Client: The target is the thiol:disulfide interchange protein TlpA from an unclassified Ferrovum.

Target sequence: MRNLILILVLYCVITNIYASDEGEKAPTFNAKLFSGQEVDNNTYRNQVLLINFWASWCEPCRNELPAIAEYEKRHFQDGFRVLSISMDDKSDLSKAQNIIKQFGFDNASIHNSDFQSFGRVWRIPLSYLIDRNGMIVKSEWYTNDGFTVNLLEKNVTPLLKR

Starting nanobody, numbered sequentially: QVQLVETGGGLVQPGGSLKLSCAASGSLSNIASVGWYRQAPGKQRELVATMIGKENIYSEDSVKGRFTISRDNAKNTVYLQMNSLKPEDTAVYYCNAAPAGGSDDKYWGQGTQVTVSS

Co-folded model of the target and the binder:
Amino acid sequence: MRNLILILVLYCVITNIYASDEGEKAPTFNAKLFSGQEVDNNTYRNQVLLINFWASWCEPCRNELPAIAEYEKRHFQDGFRVLSISMDDKSDLSKAQNIIKQFGFDNASIHNSDFQSFGRVWRIPLSYLIDRNGMIVKSEWYTNDGFTVNLLEKNVTPLLKR
Amino acid sequence: QVQLVETGGGLVQPGGSLKLSCAASGSLSNIASVGWYRQAPGKQRELVATMIGKENIYSEDSVKGRFTISRDNAKNTVYLQMNSLKPEDTAVYYCNAAPAGGSDDKYWGQGTQVTVSS
Repeated sequence: MRNLILILVLYCVITNIYASDEGEKAPTFNAKLFSGQEVDNNTYRNQVLLINFWASWCEPCRNELPAIAEYEKRHFQDGFRVLSISMDDKSDLSKAQNIIKQFGFDNASIHNSDFQSFGRVWRIPLSYLIDRNGMIVKSEWYTNDGFTVNLLEKNVTPLLKR
Repeated sequence: QVQLVETGGGLVQPGGSLKLSCAASGSLSNIASVGWYRQAPGKQRELVATMIGKENIYSEDSVKGRFTISRDNAKNTVYLQMNSLKPEDTAVYYCNAAPAGGSDDKYWGQGTQVTVSS
């Protein structure tokens, strides 16, 4: 009895100390795509999902979209999917849609989405990588120079082969 | 690069209001997020409110409904409207700004003192 209580207390402290949610089940989310399709966690079951937060006014965000799109083109049939979420103000959504439609992603606005359980988006670009089992592999993921196809091959392709 | 200067702090009675301003030298157009932090004596600096764009706003629970962050890009200025002030809001308030992409570095102001006391 006493040893089980100590284990439970230690478990709670450990979970509170680890701010990173990598290795945990992805929080619930939903979005209504610009197409009108509704998506959620179940939509991407048994697929590797990159959730990417961006905005039309964010040049570094726009600069990495071609590499993400090329990687998705190579690996769509392997079960890789992208969900792009525009952080644009409502008045700029037409601009965001015109940019993002070139890339073939599932696309939504933050204003028609619920990602509250992921915490706040504190910068952009910012991404989450979720594996086929719905587990977070990369949390709050970004690079200083933006994503490249080679970086995505190194980090994502191993997940596709499991 | 961006330099930030906070103004608008001061002494105010409980229940009062202050509006903090953060003037930026340089354009805020390349800045992805702006925010206000505060540090009370003997405590760690804590987040108060942040925003991405003009409509994606986060506020800490302790200030939600009382404090409002906003920005005016034409004036290169970030604001914090502080209402219903309480003694526990006493702190040095810091403005910050972070660029889109690139480095994790943030720009910080020097801070402005807010004191809520009878």

Consultant: All structures and binding effects here are model predictions, and experiments might show otherwise.

Client: What does I52→L + I57→T + S103→G do to the binder?

Consultant: In CDR2, I52 lies against target W57, M87, V121, R123 and I124, while I57 has no steady contact. In CDR3, S103 grazes target R123 and N144. The mutant underperforms in silico. L52 loses target M87, and binder S33 loses its hydrogen bond to the target's W122 backbone. Leucine's different branching may fit less well, though the substitutions cannot be separated.

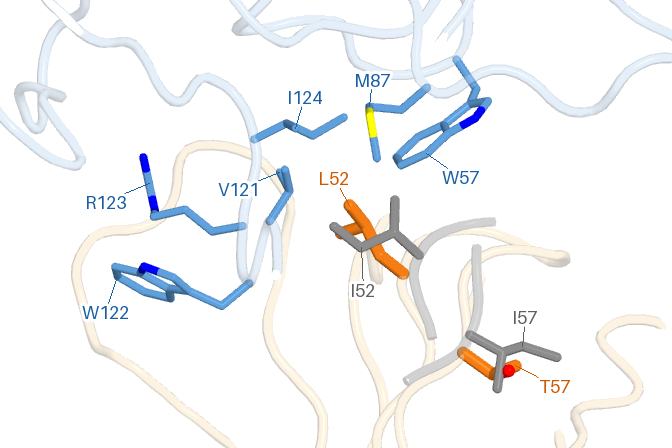
I52→L and I57→T with target W57, M87 and V121 to I124; old side chains are gray, new ones orange and target residues blue. These views use one predicted model apiece and draw its polar contacts as dashes; a bond that most other predictions lack is treated as absent in the text.

Client: And I31→L + E55→R + G101→P?

Consultant: I31 in CDR1 has no steady contact. E55 hydrogen-bonds to target D89, K90 and H111, and G101's backbone bonds to target R123 and I124. This is expected to reduce affinity sharply, with no reliable binding pose. Proline's missing backbone NH and the charge reversal at 55 are both plausible causes.

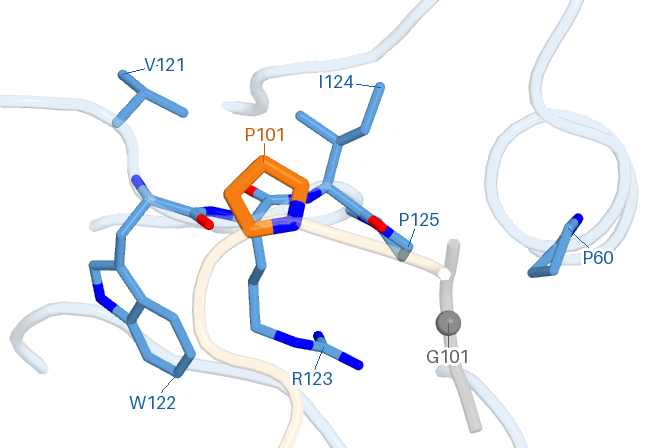
G101→P laid onto the earlier pose, with target P60 and V121 to P125.

Client: How about A98→V + A100→M + G102→A in CDR3?

Consultant: A98 has no steady contact, A100 rests on target C58 and P60, and G102's backbone bonds to target R123. The mutant outperforms the start in silico and becomes the working design. V98 meets target W122, M100 extends to W57, and A102 trades the R123 bond for packing on N144. Together they probably bury more nonpolar surface.

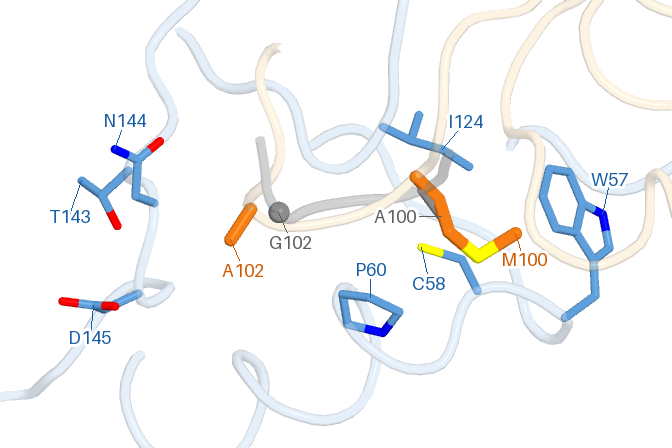
A100→M and G102→A with target W57, C58, P60 and N144.

Client: What about I31→T + S103→N?

Consultant: I31 only brushes target W57, and S103 brushes R123. The pair is predicted to be neutral and is not kept. N103 gains a hydrogen bond to target Y142 as binder D104 loses its own, so the changes may cancel.

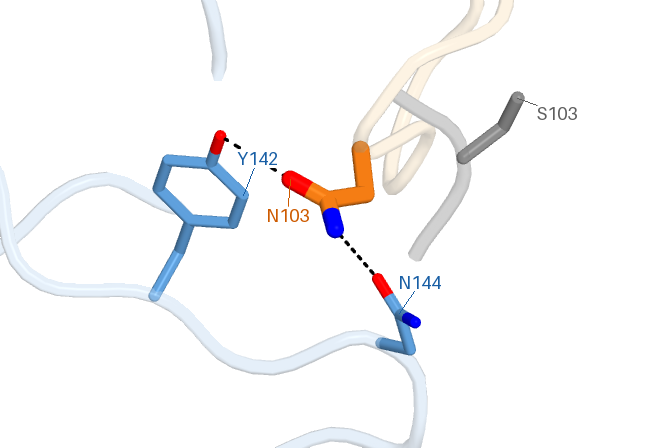
S103→N with target Y142 and N144.

Client: How does G101→W + A102→S fare?

Consultant: G101 has its backbone bonds to target R123 and I124, and A102 leans on N144. The change is predicted to be deleterious. Both new residues merely skim target R123 and N144, and position 101 loses its bonds, though binder M100 picks up one to R123. Tryptophan's bulk may keep the loop from lying close.

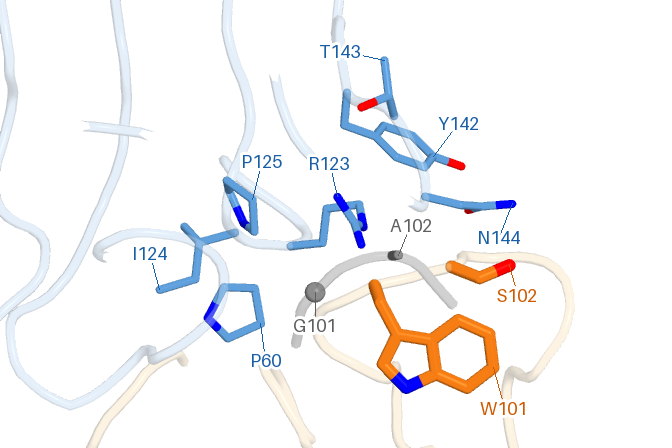
G101→W and A102→S with target R123, I124, Y142 and N144.

Client: And N56→M + K106→R?

Consultant: N56 in CDR2 touches target M87, and K106 touches target W122. The mutant underperforms badly in silico. No dependable pose emerges, so contacts cannot explain the loss.

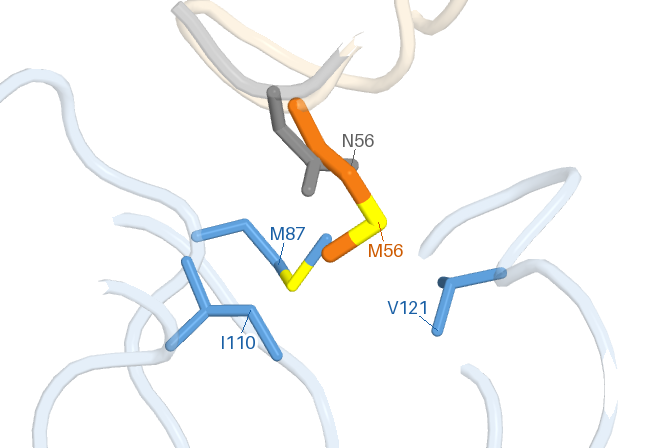
N56→M laid onto the earlier pose, with target M87, I110 and V121.

Client: What happens with G53→L + G101→K?

Consultant: G53 in CDR2 lightly touches target W57 and D89, while G101 bonds to R123 and I124. Affinity is expected to fall steeply, and the complex has no trustworthy pose. Either glycine may sit where a side chain cannot fit, and lysine would bring positive charge near target R123.

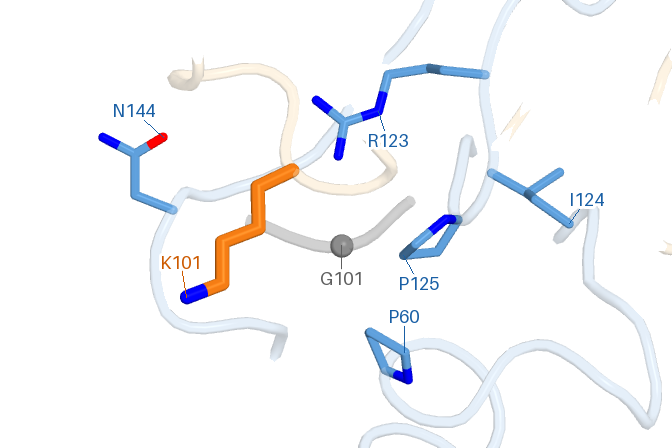
G101→K laid onto the earlier pose, with target P60, R123, I124 and N144.

Client: What about E55→Y alone?

Consultant: E55 lies against target D89 and K90, bonding through its backbone to D89 and also to K90's backbone, despite sharing D89's charge. The substitution is predicted to be strongly deleterious. The pose shifts, Y55 lands on target W122 and R123, and binder G101 loses its backbone bonds. Glutamate's contacts apparently help hold the whole binder in register.

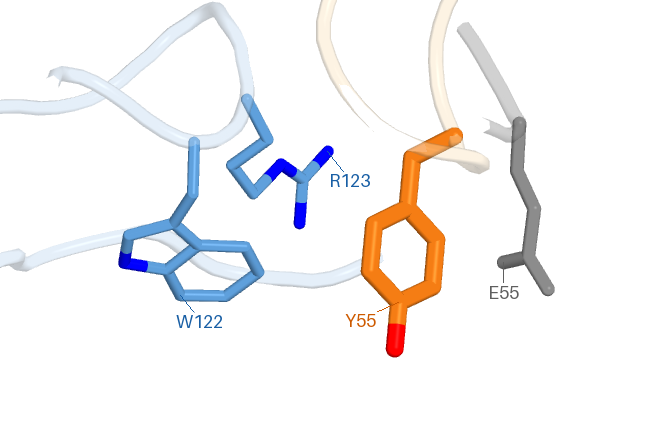
E55→Y with target W122 and R123, the old binder laid onto the new pose.

Client: And N56→Y?

Consultant: N56 contacts only target M87. This substitution is expected to enhance affinity, and it joins the working design. Y56 packs against target M87, I110 and V121 and hydrogen-bonds to V121's backbone. The ring likely covers this hydrophobic patch while the hydroxyl finds a polar partner, outweighing binder S33's lost bond to target W122.

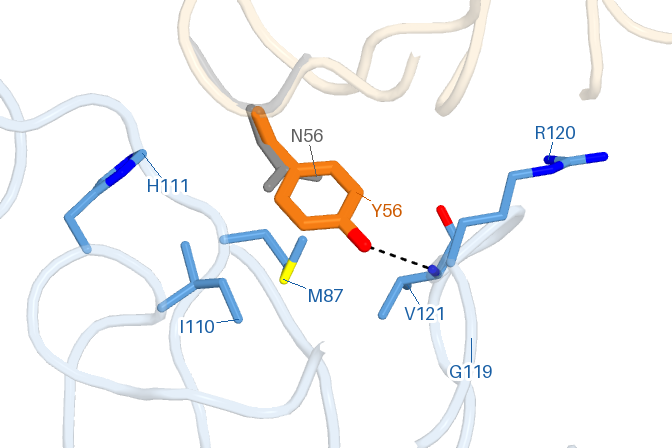
N56→Y with target M87, I110 and V121.

Client: What does Y56→I + V98→A do?

Consultant: Y56 has those new contacts, and V98 sits against target W122. The mutant underperforms by a wide margin in silico, without a credible pose. Shrinking both side chains probably weakens two packing sites at once.

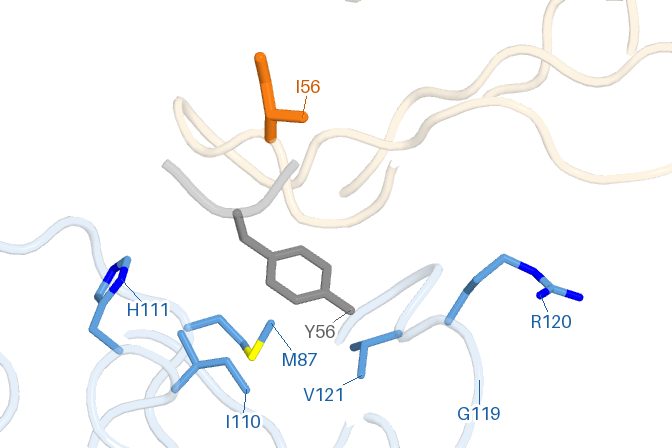
Y56→I with target M87, I110 and V121.

Client: How about I52→R + Y56→W + A102→L?

Consultant: I52 nestles against target W57, M87 and V121, Y56 covers the adjoining patch, and A102 now just grazes R123 and Y142. The set is predicted to be highly deleterious, and no pose is convincing. Arginine may put a charge among nonpolar residues, but the other enlarged side chains could also clash.

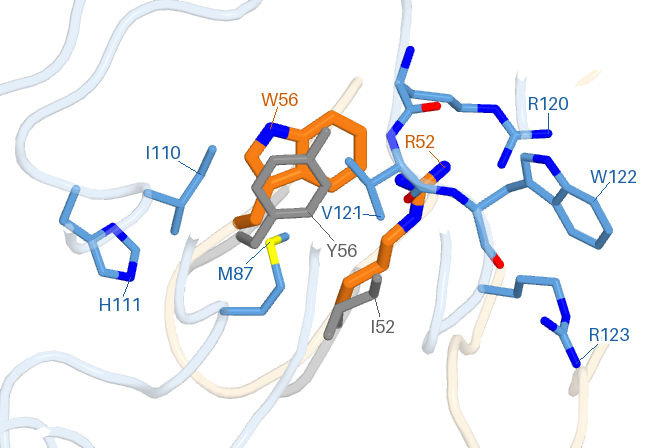
Y56→W and I52→R laid onto the earlier pose, with target M87, I110, V121 and R123.

Client: And Y56→N + M100→A?

Consultant: Y56 spans target M87, I110 and V121, and M100 spans W57, C58 and P60. Restoring the starting residues is expected to reduce affinity. N56 keeps only target M87, A100 keeps only P60, and binder V98 leaves target W122. Reduced packing is the likely cause.

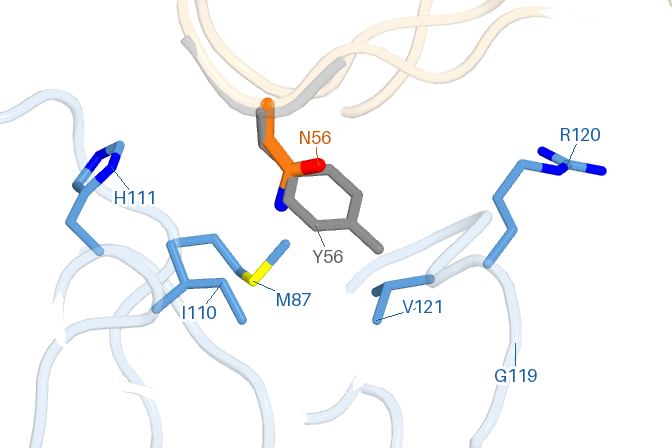
Y56→N with target M87, I110 and V121.

Client: What about Y56→I + S103→T?

Consultant: Y56 both packs on its patch and bonds to target V121, while S103 skims R123 and N144. In silico, the mutant underperforms severely. I56 retains target M87 and I110 but loses V121, and binder G101 loses its bond to target R123. New bonds from binder T103 to target Y142 and binder Y58 to target V121 do not compensate. Hydrophobicity alone seems insufficient at 56.

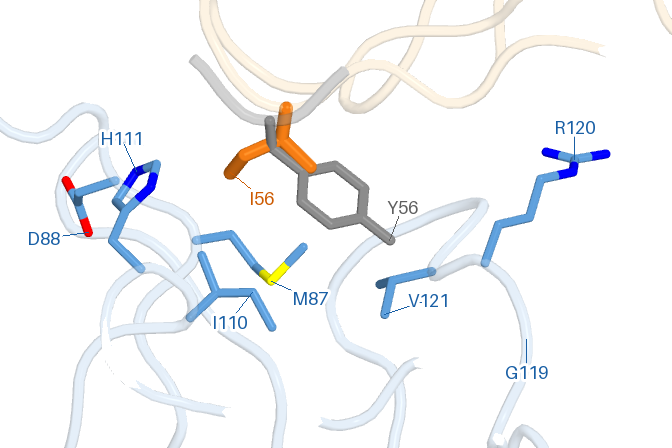
Y56→I with target M87, I110, R120 and V121.

Client: And I57→T by itself?

Consultant: I57 has no steady target contact. The substitution is predicted to be neutral, so the working design stands. T57 has no steady contact either, which suggests that the earlier loss involving it came from I52→L or S103→G.

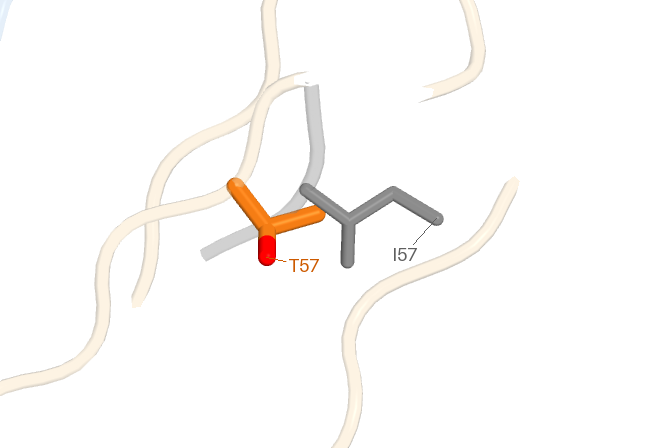
I57→T, with no target residue close enough to draw.

Client: How does S33→I + Y58→N fare?

Consultant: S33 now only brushes target W122, and Y58 lies against R120. A large reduction in affinity is expected. I33 presses on target W122 and R123 and N58 still reaches R120, but binder V98 and K106 both lose target W122. Isoleucine may crowd them out, and losing Y58's ring could also matter.

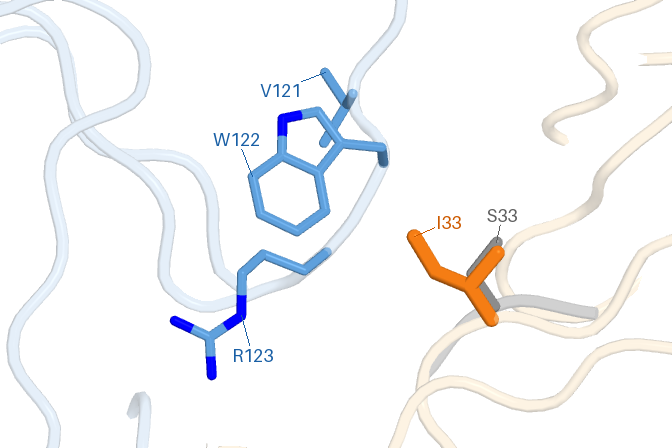
S33→I with target V121, W122 and R123.

Client: What about A32→F + S103→E + D104→F?

Consultant: A32 grazes target W57 and I124, S103 grazes R123 and N144, and D104 hydrogen-bonds to Y142. The combination is predicted to be very deleterious, with no reliable pose. Crowding at 32 or loss of the Y142 bond could contribute.

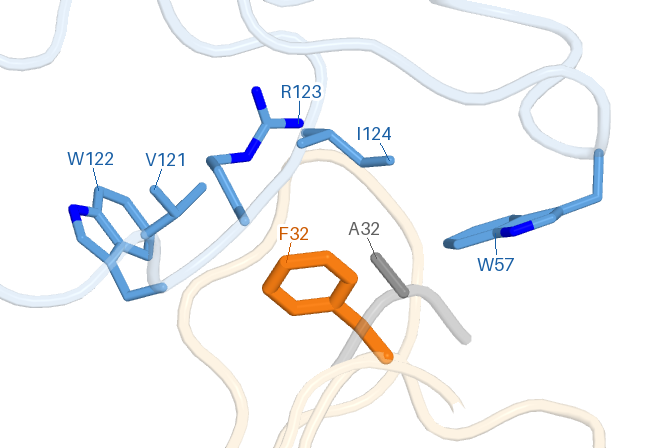
A32→F with target W57 and V121 to I124.

Client: And V34→F + P99→G?

Consultant: Neither V34 in CDR1 nor P99 in CDR3 has a steady target contact. The mutant outperforms the working design in silico and replaces it. F34 still has no steady contact, and G99 just reaches target R123. Binder A32 gains packing on target R123 and S33 regains its W122 bond, while G101 loses its I124 bond and K106 leaves W122. The contacts do not clearly explain the gain; the loops may settle differently.

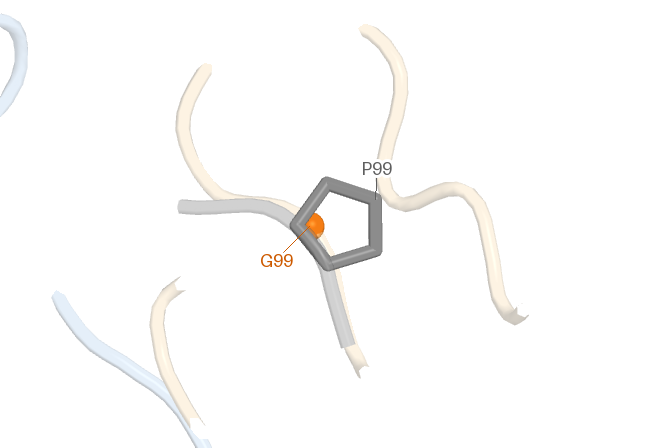
P99→G, with no target residue close enough to draw.

Client: Which design is best overall?

Consultant: That one, carrying V34→F + N56→Y + A98→V + P99→G + A100→M + G102→A. It far outperforms the start in silico, with a confidently modelled interface.

Final sequence: QVQLVETGGGLVQPGGSLKLSCAASGSLSNIASFGWYRQAPGKQRELVATMIGKEYIYSEDSVKGRFTISRDNAKNTVYLQMNSLKPEDTAVYYCNAVGMGASDDKYWGQGTQVTVSS

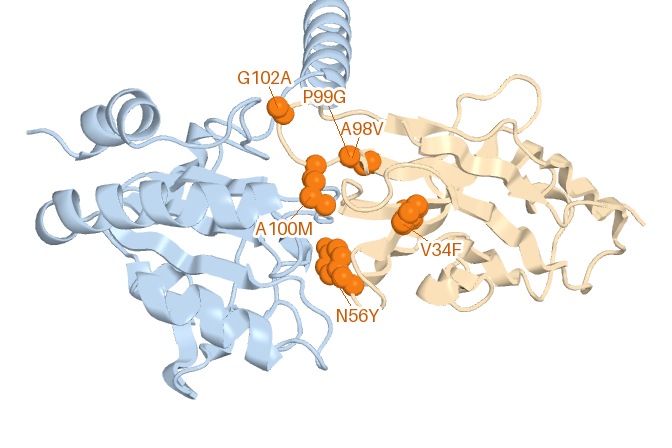
The final complex, with the target pale blue, the binder pale orange and side chains that differ from the start as orange spheres.

Client: What does this target want from a binder?

Consultant: The predictions favor nonpolar packing framed by hydrogen bonds. In CDR2, they favor isoleucine at 52 against target W57, M87 and V121, glutamate at 55 beside target D89 and K90, and tyrosine at 56 to cover target M87 and I110 and bond to V121. The clearest evidence is for 55 and 56, each changed alone.

In CDR3, they favor hydrophobic V98 on target W122 and M100 on target W57, C58 and P60, with glycine at 101 bonding to target R123 and D104 bonding to target Y142. A102, and the F34 and G99 pair, are supported only within their combinations.

They disfavor tyrosine at 55 and isoleucine at 56. Although always tested alongside other substitutions, replacing G101 and enlarging binder positions 32, 33 or 53 also look best avoided.